# A minibinder against endonuclease YncB

The target is YncB, a thermonuclease-family endonuclease from Betaproteobacteria, possibly represented here by a single domain. Its binding site comprised a basic, partly aromatic loop, the neighbouring helices and the N-terminal segment.

Target sequence: MPHFNSALKFTLGALCVLYLSAAQAASFSGKVVGIADGDTLTVLTASKKQHRIRLAEIDAPENAQPFGSKSKQSFSDLCFGKEAEITPLVRDRYQRIVARVKCAGVDVNSEQVNRGMAWVYRRYAKDHDLYVLEHGAKAEKRGLWADSSPTPPWQWRKNSNVRQV

The starting binder had 88 residues: DEEEESDAVIIFLQSKLEELEDMKEAGDFDEDELLYMLEMPLGELEEKSEEEPLSELEKEFVSKFEEFAKYWAEKTGNEEFEELLEED

Backbone model:
């Protein structure tokens, strides 16, 4: 909602910059201690708190869906037991952190799409680079794109009455 | 490179149109999702047009997104779709 007629008239200064910075979601890190599927992981922070993380803007095949086990394995190879940097965007209705994630320096949201291990979540995704990576994965028939007519996970969930996570 | 960035934008726009067609054919839609699906590409193209003229292909995309906005405005009676068509 780009209704900007009031608050944007503030004069920029050090206090305004600090105020705006305090309103931004902060990145954090932790060790990956669980992989639930191709787009959901659990991190354990130094304070011993566990957080469930859902990869933003992508949608991996469900565990029971064709290619689901391969997608999960790819995510595990990238992340399990490694340090992850989490850049939170929002929380979903299941109180998971929806985020961009790097595992050992690798942008996993992008890498899962590049490998053909996840779809771009077309209804919500705005990152043009993810769409380019998906286009390339399709053209080279990588991962799930080896199937000529793969079912998107959001359609699979409707057909199977499985709730989105 | 400008050509590579233009290709990325076109891939993005085409992917959005394809999803909108799928949603229309399936008859299974959420009005908020449809609004978001239209607001994002139209907003990006409007922002670009403030800096440089849109290409003929980009104008075709605008026209197609506006056709969807008109269709969904009529189908749902939701005025927010009509607001996407208003230029200041």
């Amino acid at each position: 909602m780009p209704h900007f007629n009031s608050a944007l008239k503030f004069t920029l200064g050090a206090l305004c910059v600090l105020y705006l910075s305090a309103a931004q979601a902060a990145s954090f890190s932790g060790k990956v201690v669980g992989i639930a599927d191709g787009d959901t992981l659990t991190v354990l922070t130094a304070s011993k708190k566990q957080h469930r993380i859902r990869l933003a803007e992508i949608d991996a095949p469900e565990n029971a869906q064709p290619f689901g086990s391969k997608s999960k394995q790819s995510f595990s190879d990238l992340c399990f037991g490694k340090e992850a940097e989490i850049t939170p965007l929002v929380r979903d209705r299941y109180q998971r952190i929806v985020a961009r994630v790097k595992c050992a320096g690798v942008d996993v949201n992008s890498e899962q799409v590049n490998r053909g291990m996840a779809w771009v979540y077309r209804r919500y995704a705005k990152d043009h680079d993810l769409y380019v990576l998906e286009h390339g994965a399709k053209a080279e028939k990588r991962g799930l794109w080896a199937d000529s007519s793969p079912t998107p996970p959001w359609q699979w969930r409707k057909n199977s009455n499985v709730r989105q996570v | 490179d400008e050509e590579e960035e233009s290709d990325a934008v076109i891939i993005f726009l085409q992917s959005k149109l394809e999803e909108l067609e799928d949603m229309k054919e399936a008859g299974d839609f959420d009005e908020d999702e449809l609004l978001y699906m239209l607001e994002m590409p139209l907003g990006e193209l409007e922002e670009k047009s403030e800096e440089e003229p849109l290409s003929e292909l980009e104008k075709e995309f605008v026209s197609k997104f506006e056709e969807f906005a008109k269709y969904w405005a009529e189908k749902t009676g939701n005025e927010e779709f009509e607001e996407l068509l208003e230029e200041d």

All structures and outcomes here were computed, so they reflect predicted interfaces rather than measured affinities. Residues numbered above 100 always belong to the target.

## The first helix and the tail

The first mutant had tyrosine in place of both Phe12 and Asp22 in the binder's first helix. Phe12 had rested against the target's Lys126, His128 and Tyr131, while Asp22 only grazed Arg122. The mutant was predicted to bind better than the start and became the best design so far. In a shifted pose, Tyr12 kept the same partners and Tyr22 hydrogen-bonded to Gln155. That new reach may have helped, though neither edit was tested alone.

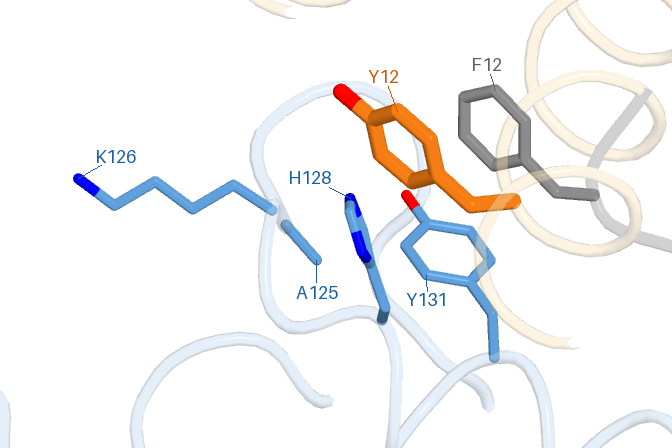
Tyrosine in place of Phe12 beside the target's Lys126, His128 and Tyr131, with the old side chain gray, the new one orange and target residues blue. Throughout, dashed lines are the polar contacts of just the one model drawn; a bond that most other predictions lack is treated as absent in the text.

At the binder's tail, aspartate went in place of Glu87 and asparagine in place of Asp88. Glu87 had brushed the target's N-terminus, and Asp88 had lain against its His3 and Phe4, hydrogen-bonding to the latter's backbone. Predicted affinity held, and the edits were not kept. Nearly all those contacts disappeared, suggesting that the tail contributed little.

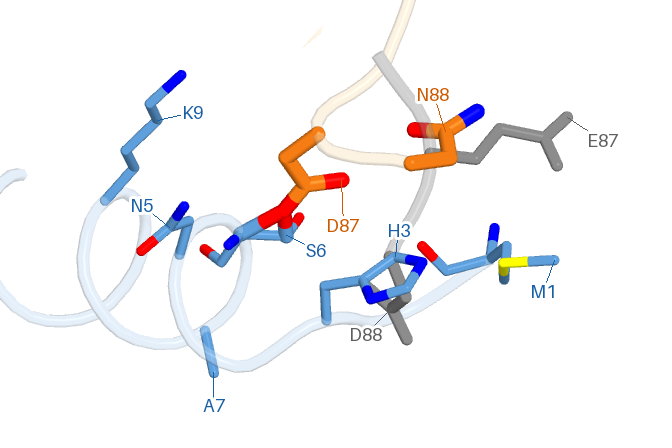
Aspartate in place of Glu87 and asparagine in place of Asp88 near the target's Met1, His3 and Asn5, with the old binder laid onto the new pose.

## Facing the target's basic loop

The next mutant put arginine in place of the binder's Glu19, which had formed salt bridges with Arg122 and Arg123, and aspartate in place of Glu66, which had no lasting target contact. The pair brought a steep decline in modelled binding and was dropped. No reliable pose emerged. A positive charge facing the target's arginines was the likeliest cause.

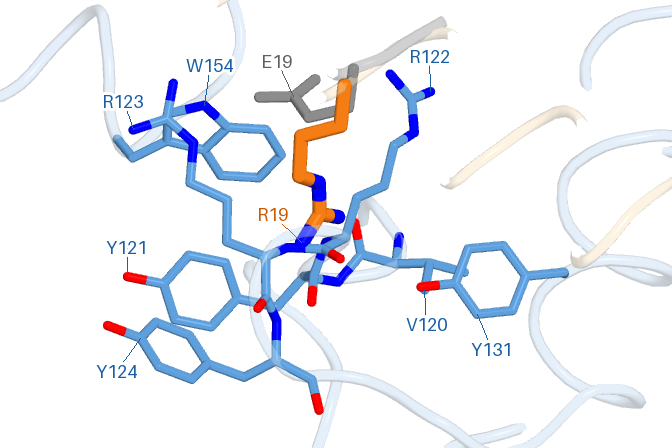
Arginine in place of Glu19 near the target's Arg122 and Arg123, with the mutant laid onto the earlier design's pose.

The binder was then given leucine in place of Tyr12, which lay against Lys126, His128 and Tyr131, and glutamate in place of Tyr36, which lay against Tyr124. Its predicted affinity fell sharply, and both tyrosines stayed. Leu12 no longer reached Lys126, and Glu36 hardly met Tyr124. Elsewhere, the Glu19–Arg122 and Tyr22–Gln155 links broke. Losing broad aromatic surfaces probably hurt, although the blame could not be divided.

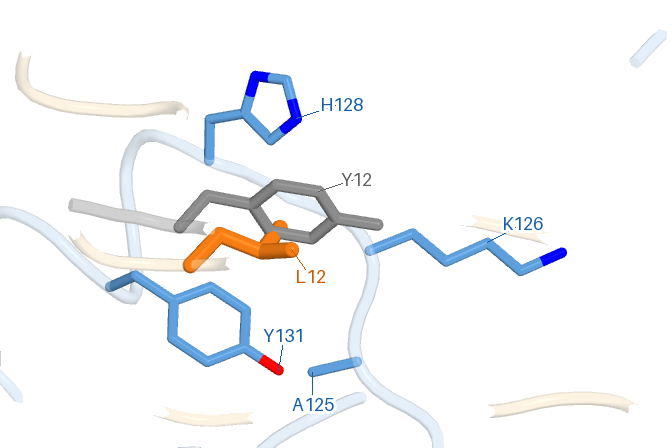
Leucine in place of Tyr12 beside the target's Lys126, His128 and Tyr131.

Another mutant combined arginine in place of Glu19, the partner of Arg122 and Arg123, with alanine in place of Glu33. That second-helix glutamate had made a salt bridge with Arg123 and a hydrogen bond with Tyr124. The computed result was a large loss of binding, and the mutant was discarded. Again no dependable pose was found. The charge reversal common to both Arg19 mutants was the main suspect.

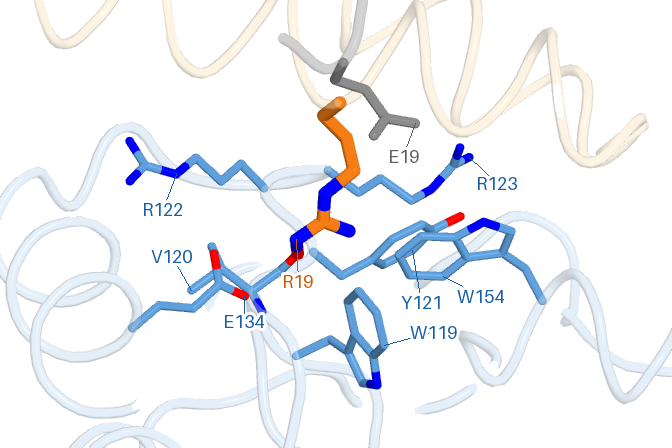
Arginine in place of Glu19 near the target's Arg122, Arg123 and Trp154.

A single edit put glycine in place of Asp28, a binder loop residue that had formed salt bridges with Arg123 and Lys158. The model estimated that this diminished binding, so it was not kept. Gly28 only skimmed Gln155 and Lys158, and Tyr22 lost its hydrogen bond as the pose moved. The carboxylate had probably anchored the loop between these positive charges.

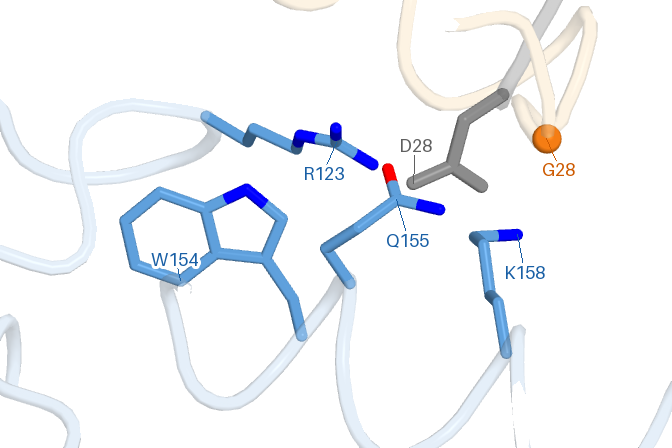
Glycine in place of Asp28 near the target's Arg123, Gln155 and Lys158.

Serine in place of the same salt-bridging Asp28 came with valine in place of the binder's Leu84, which had no persistent target contact. This mutant was predicted to bind worse than the best design so far and was set aside. Ser28 scarcely reached Lys158, while the Tyr12–Lys126 contact and Glu19–Arg122 salt bridge were lost. Taken with the glycine result, this suggested that position 28 needed its negative charge.

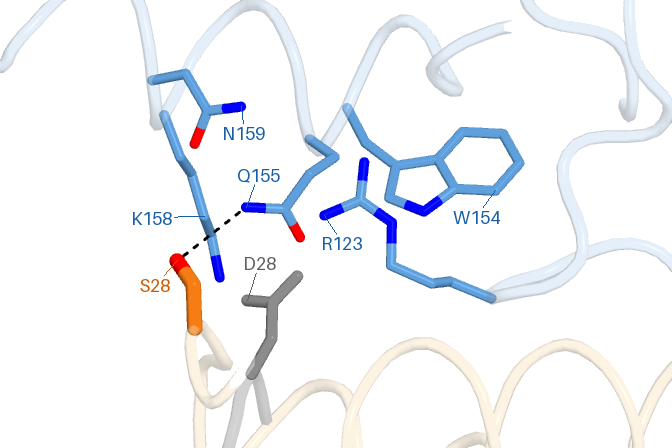
Serine in place of Asp28 near the target's Arg123 and Lys158.

## Along the first helix

Glutamate went in place of the binder's Lys16, which had hydrogen-bonded to the backbone of Arg122 and Ala125, and arginine in place of its Glu46, which had no regular partner on the target. Predicted affinity decreased greatly, and neither edit was retained. There was no trustworthy pose to inspect. A carboxylate facing backbone carbonyls could have been unfavorable, but the other edit might also have mattered.

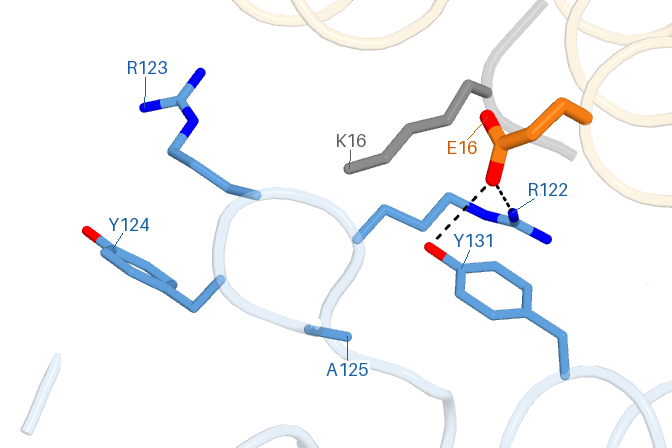
Glutamate in place of Lys16 near the target's Arg122, Ala125 and Tyr131.

Valine in place of Lys16, the same backbone-bonding residue, was tested alone. It brought an improvement in modelled binding and gave the new best design so far. Val16 made only glancing contact with Arg122 and Tyr131. As the binder resettled, Glu19 gave up its Arg122 salt bridge and met Trp154, while Tyr22 traded its hydrogen bond for packing against Gln155. Perhaps burying either charge at position 16 was costly, and a small neutral residue allowed a better fit.

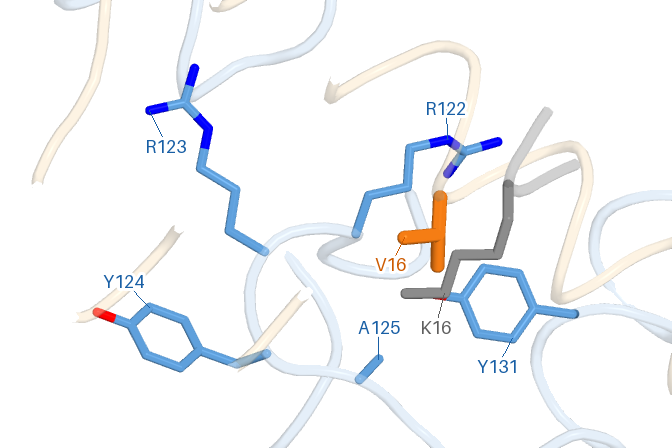
Valine in place of Lys16 near the target's Arg122, Ala125 and Tyr131.

The binder next received glutamate in place of Ser15, which sat against Arg122 and Tyr131, and phenylalanine in place of Tyr36, which had packed against Tyr124 and hydrogen-bonded to its backbone. Its predicted affinity fell, and the pair was dropped. Glu15 gained salt bridges with Arg122 and Lys138 but came close to the target's Glu134. Phe36 lost the hydrogen bond and lay against Arg123 and Tyr124. Repulsion from Glu134, or crowding at position 15, may have outweighed the gains.

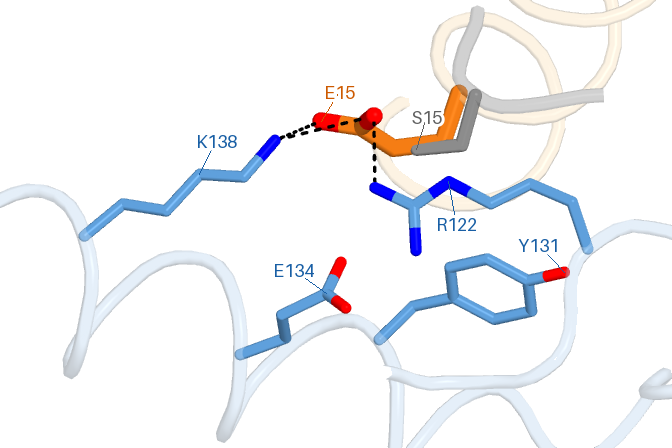
Glutamate in place of Ser15 among the target's Arg122, Tyr131, Glu134 and Lys138.

Glutamine in place of the binder's Met23, which had leaned on Arg123, was combined with aspartate in place of Glu87, which brushed the target's His3. The calculated result was a major loss of binding, so the mutant was abandoned. The binder adopted a different pose, with Gln23 grazing Trp154 and Lys158 and Asp87 out of contact. Since Asp87 had been tolerated earlier, losing methionine's nonpolar packing on the arginine was the likelier cause.

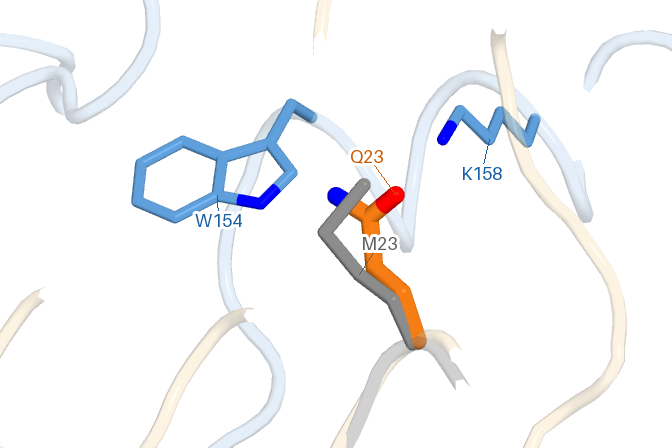
Glutamine in place of Met23 near the target's Trp154 and Lys158, with the old binder laid onto the new pose.

Another mutant had glutamine in place of Ser15, the neighbour of Arg122 and Tyr131, and tryptophan in place of the binder's Met37, which rested on Arg123. The model estimated that these edits greatly weakened binding, and they were not adopted. No convincing pose remained. Both added bulk at the interface, so crowding was plausible, but could not be pinned on either.

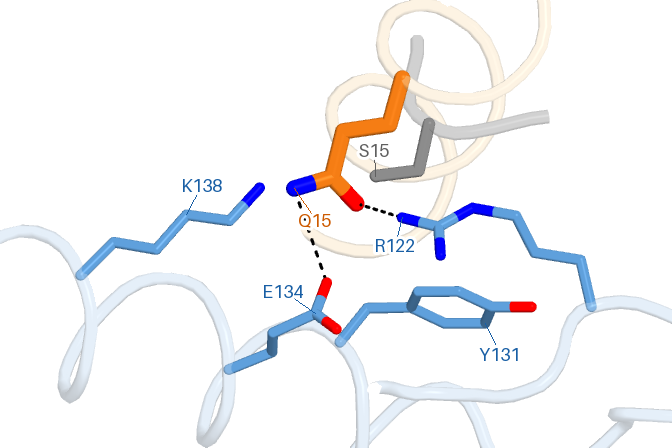
Glutamine in place of Ser15 near the target's Arg122, Tyr131, Glu134 and Lys138.

## The second helix

Tryptophan went in place of the binder's Glu50 and histidine in place of its Glu87. These had only skimmed the target's Met1 and His3, respectively. The mutant was predicted to bind about as well as the best design so far, which stayed unchanged. Neither new side chain found a lasting partner, consistent with both positions being peripheral.

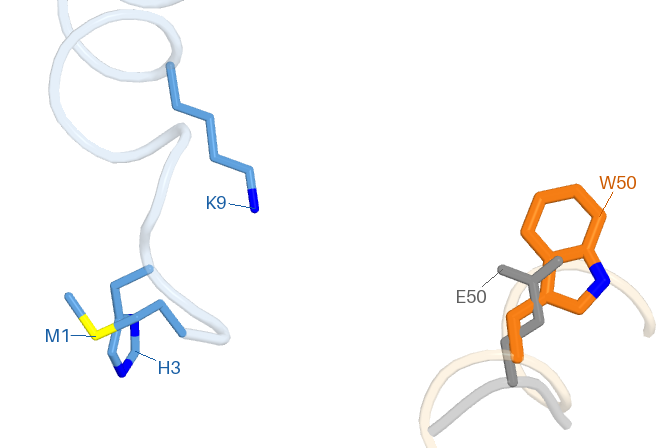
Tryptophan in place of Glu50 near the target's Met1, His3 and Lys9.

Serine in place of Glu33 was paired with phenylalanine in place of Tyr36. Glu33 had formed a salt bridge with Arg123, and both residues had packed against and hydrogen-bonded to Tyr124. Predicted affinity increased, and this mutant became the best design so far. Ser33 nestled against Arg123, and Phe36 spread across Arg123, Tyr124 and Ala125. Closer packing may have repaid the lost polar bonds. Phe36 had also appeared in a weaker-ranked mutant, so it could not take the credit alone.

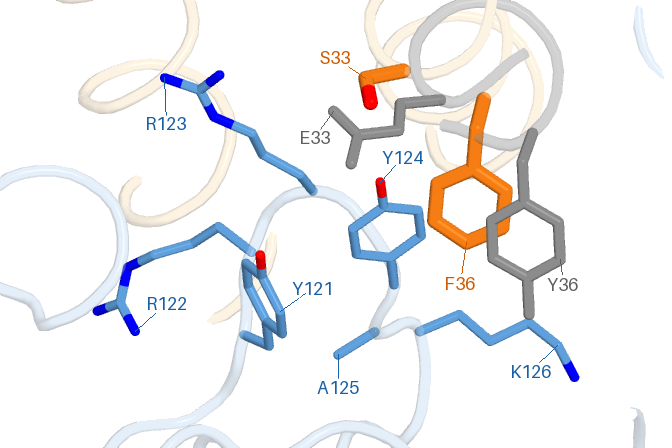
Serine in place of Glu33 and phenylalanine in place of Tyr36 beside the target's Arg123, Tyr124 and Ala125.

Proline then went in place of Ser33, which lay against Arg123. There was no appreciable shift in modelled binding, and serine stayed. Pro33 kept that contact, Phe36 gained one with Lys126, and Asp28 lost a backbone hydrogen bond to Arg123. Compactness seemed to matter more here than the serine hydroxyl.

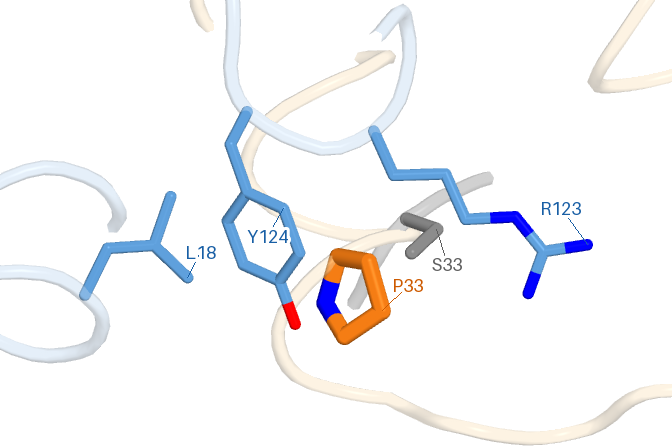
Proline in place of Ser33 beside the target's Arg123 and Tyr124.

## The whole interface

The best design overall carried Tyr12, Val16, Tyr22, Ser33 and Phe36. It was predicted to bind far better than the start, with a confidently modelled interface.

Final sequence: DEEEESDAVIIYLQSVLEELEYMKEAGDFDEDSLLFMLEMPLGELEEKSEEEPLSELEKEFVSKFEEFAKYWAEKTGNEEFEELLEED

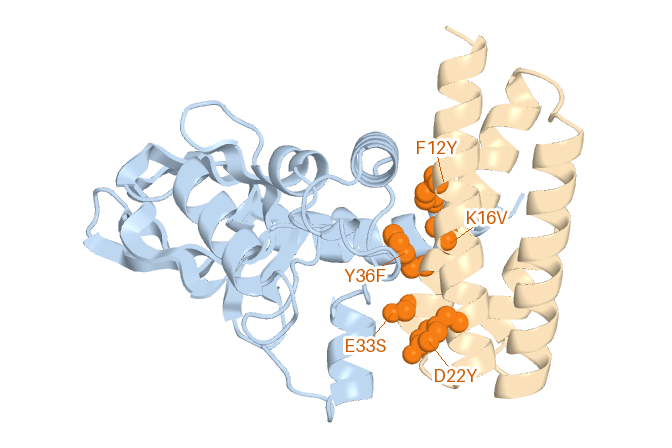
The final complex, with the target pale blue, the binder pale orange and side chains that differ from the start as orange spheres.

The predictions favored a binder that surrounded the target's Arg123, with acidic side chains at binder positions 19 and 28 and methionines at 23 and 37. They favored aromatic rings at 12, against Lys126, His128 and Tyr131, at 36, across the Arg123–Ala125 stretch, and possibly at 22, against Gln155. Compact, uncharged residues suited 15, 16 and 33. The binder's Ile11 on Tyr131 and His135, and its Glu44 on His128, were retained but never tested.

The models argued against removing the charge at 28. On the weaker evidence of paired edits, they also disfavored a positive charge at 19, an acid at 16, a polar residue at 23, loss of the rings at 12 and 36, and added bulk at 15 or 37. Edits at 50, 87 and 88 offered no predicted gain.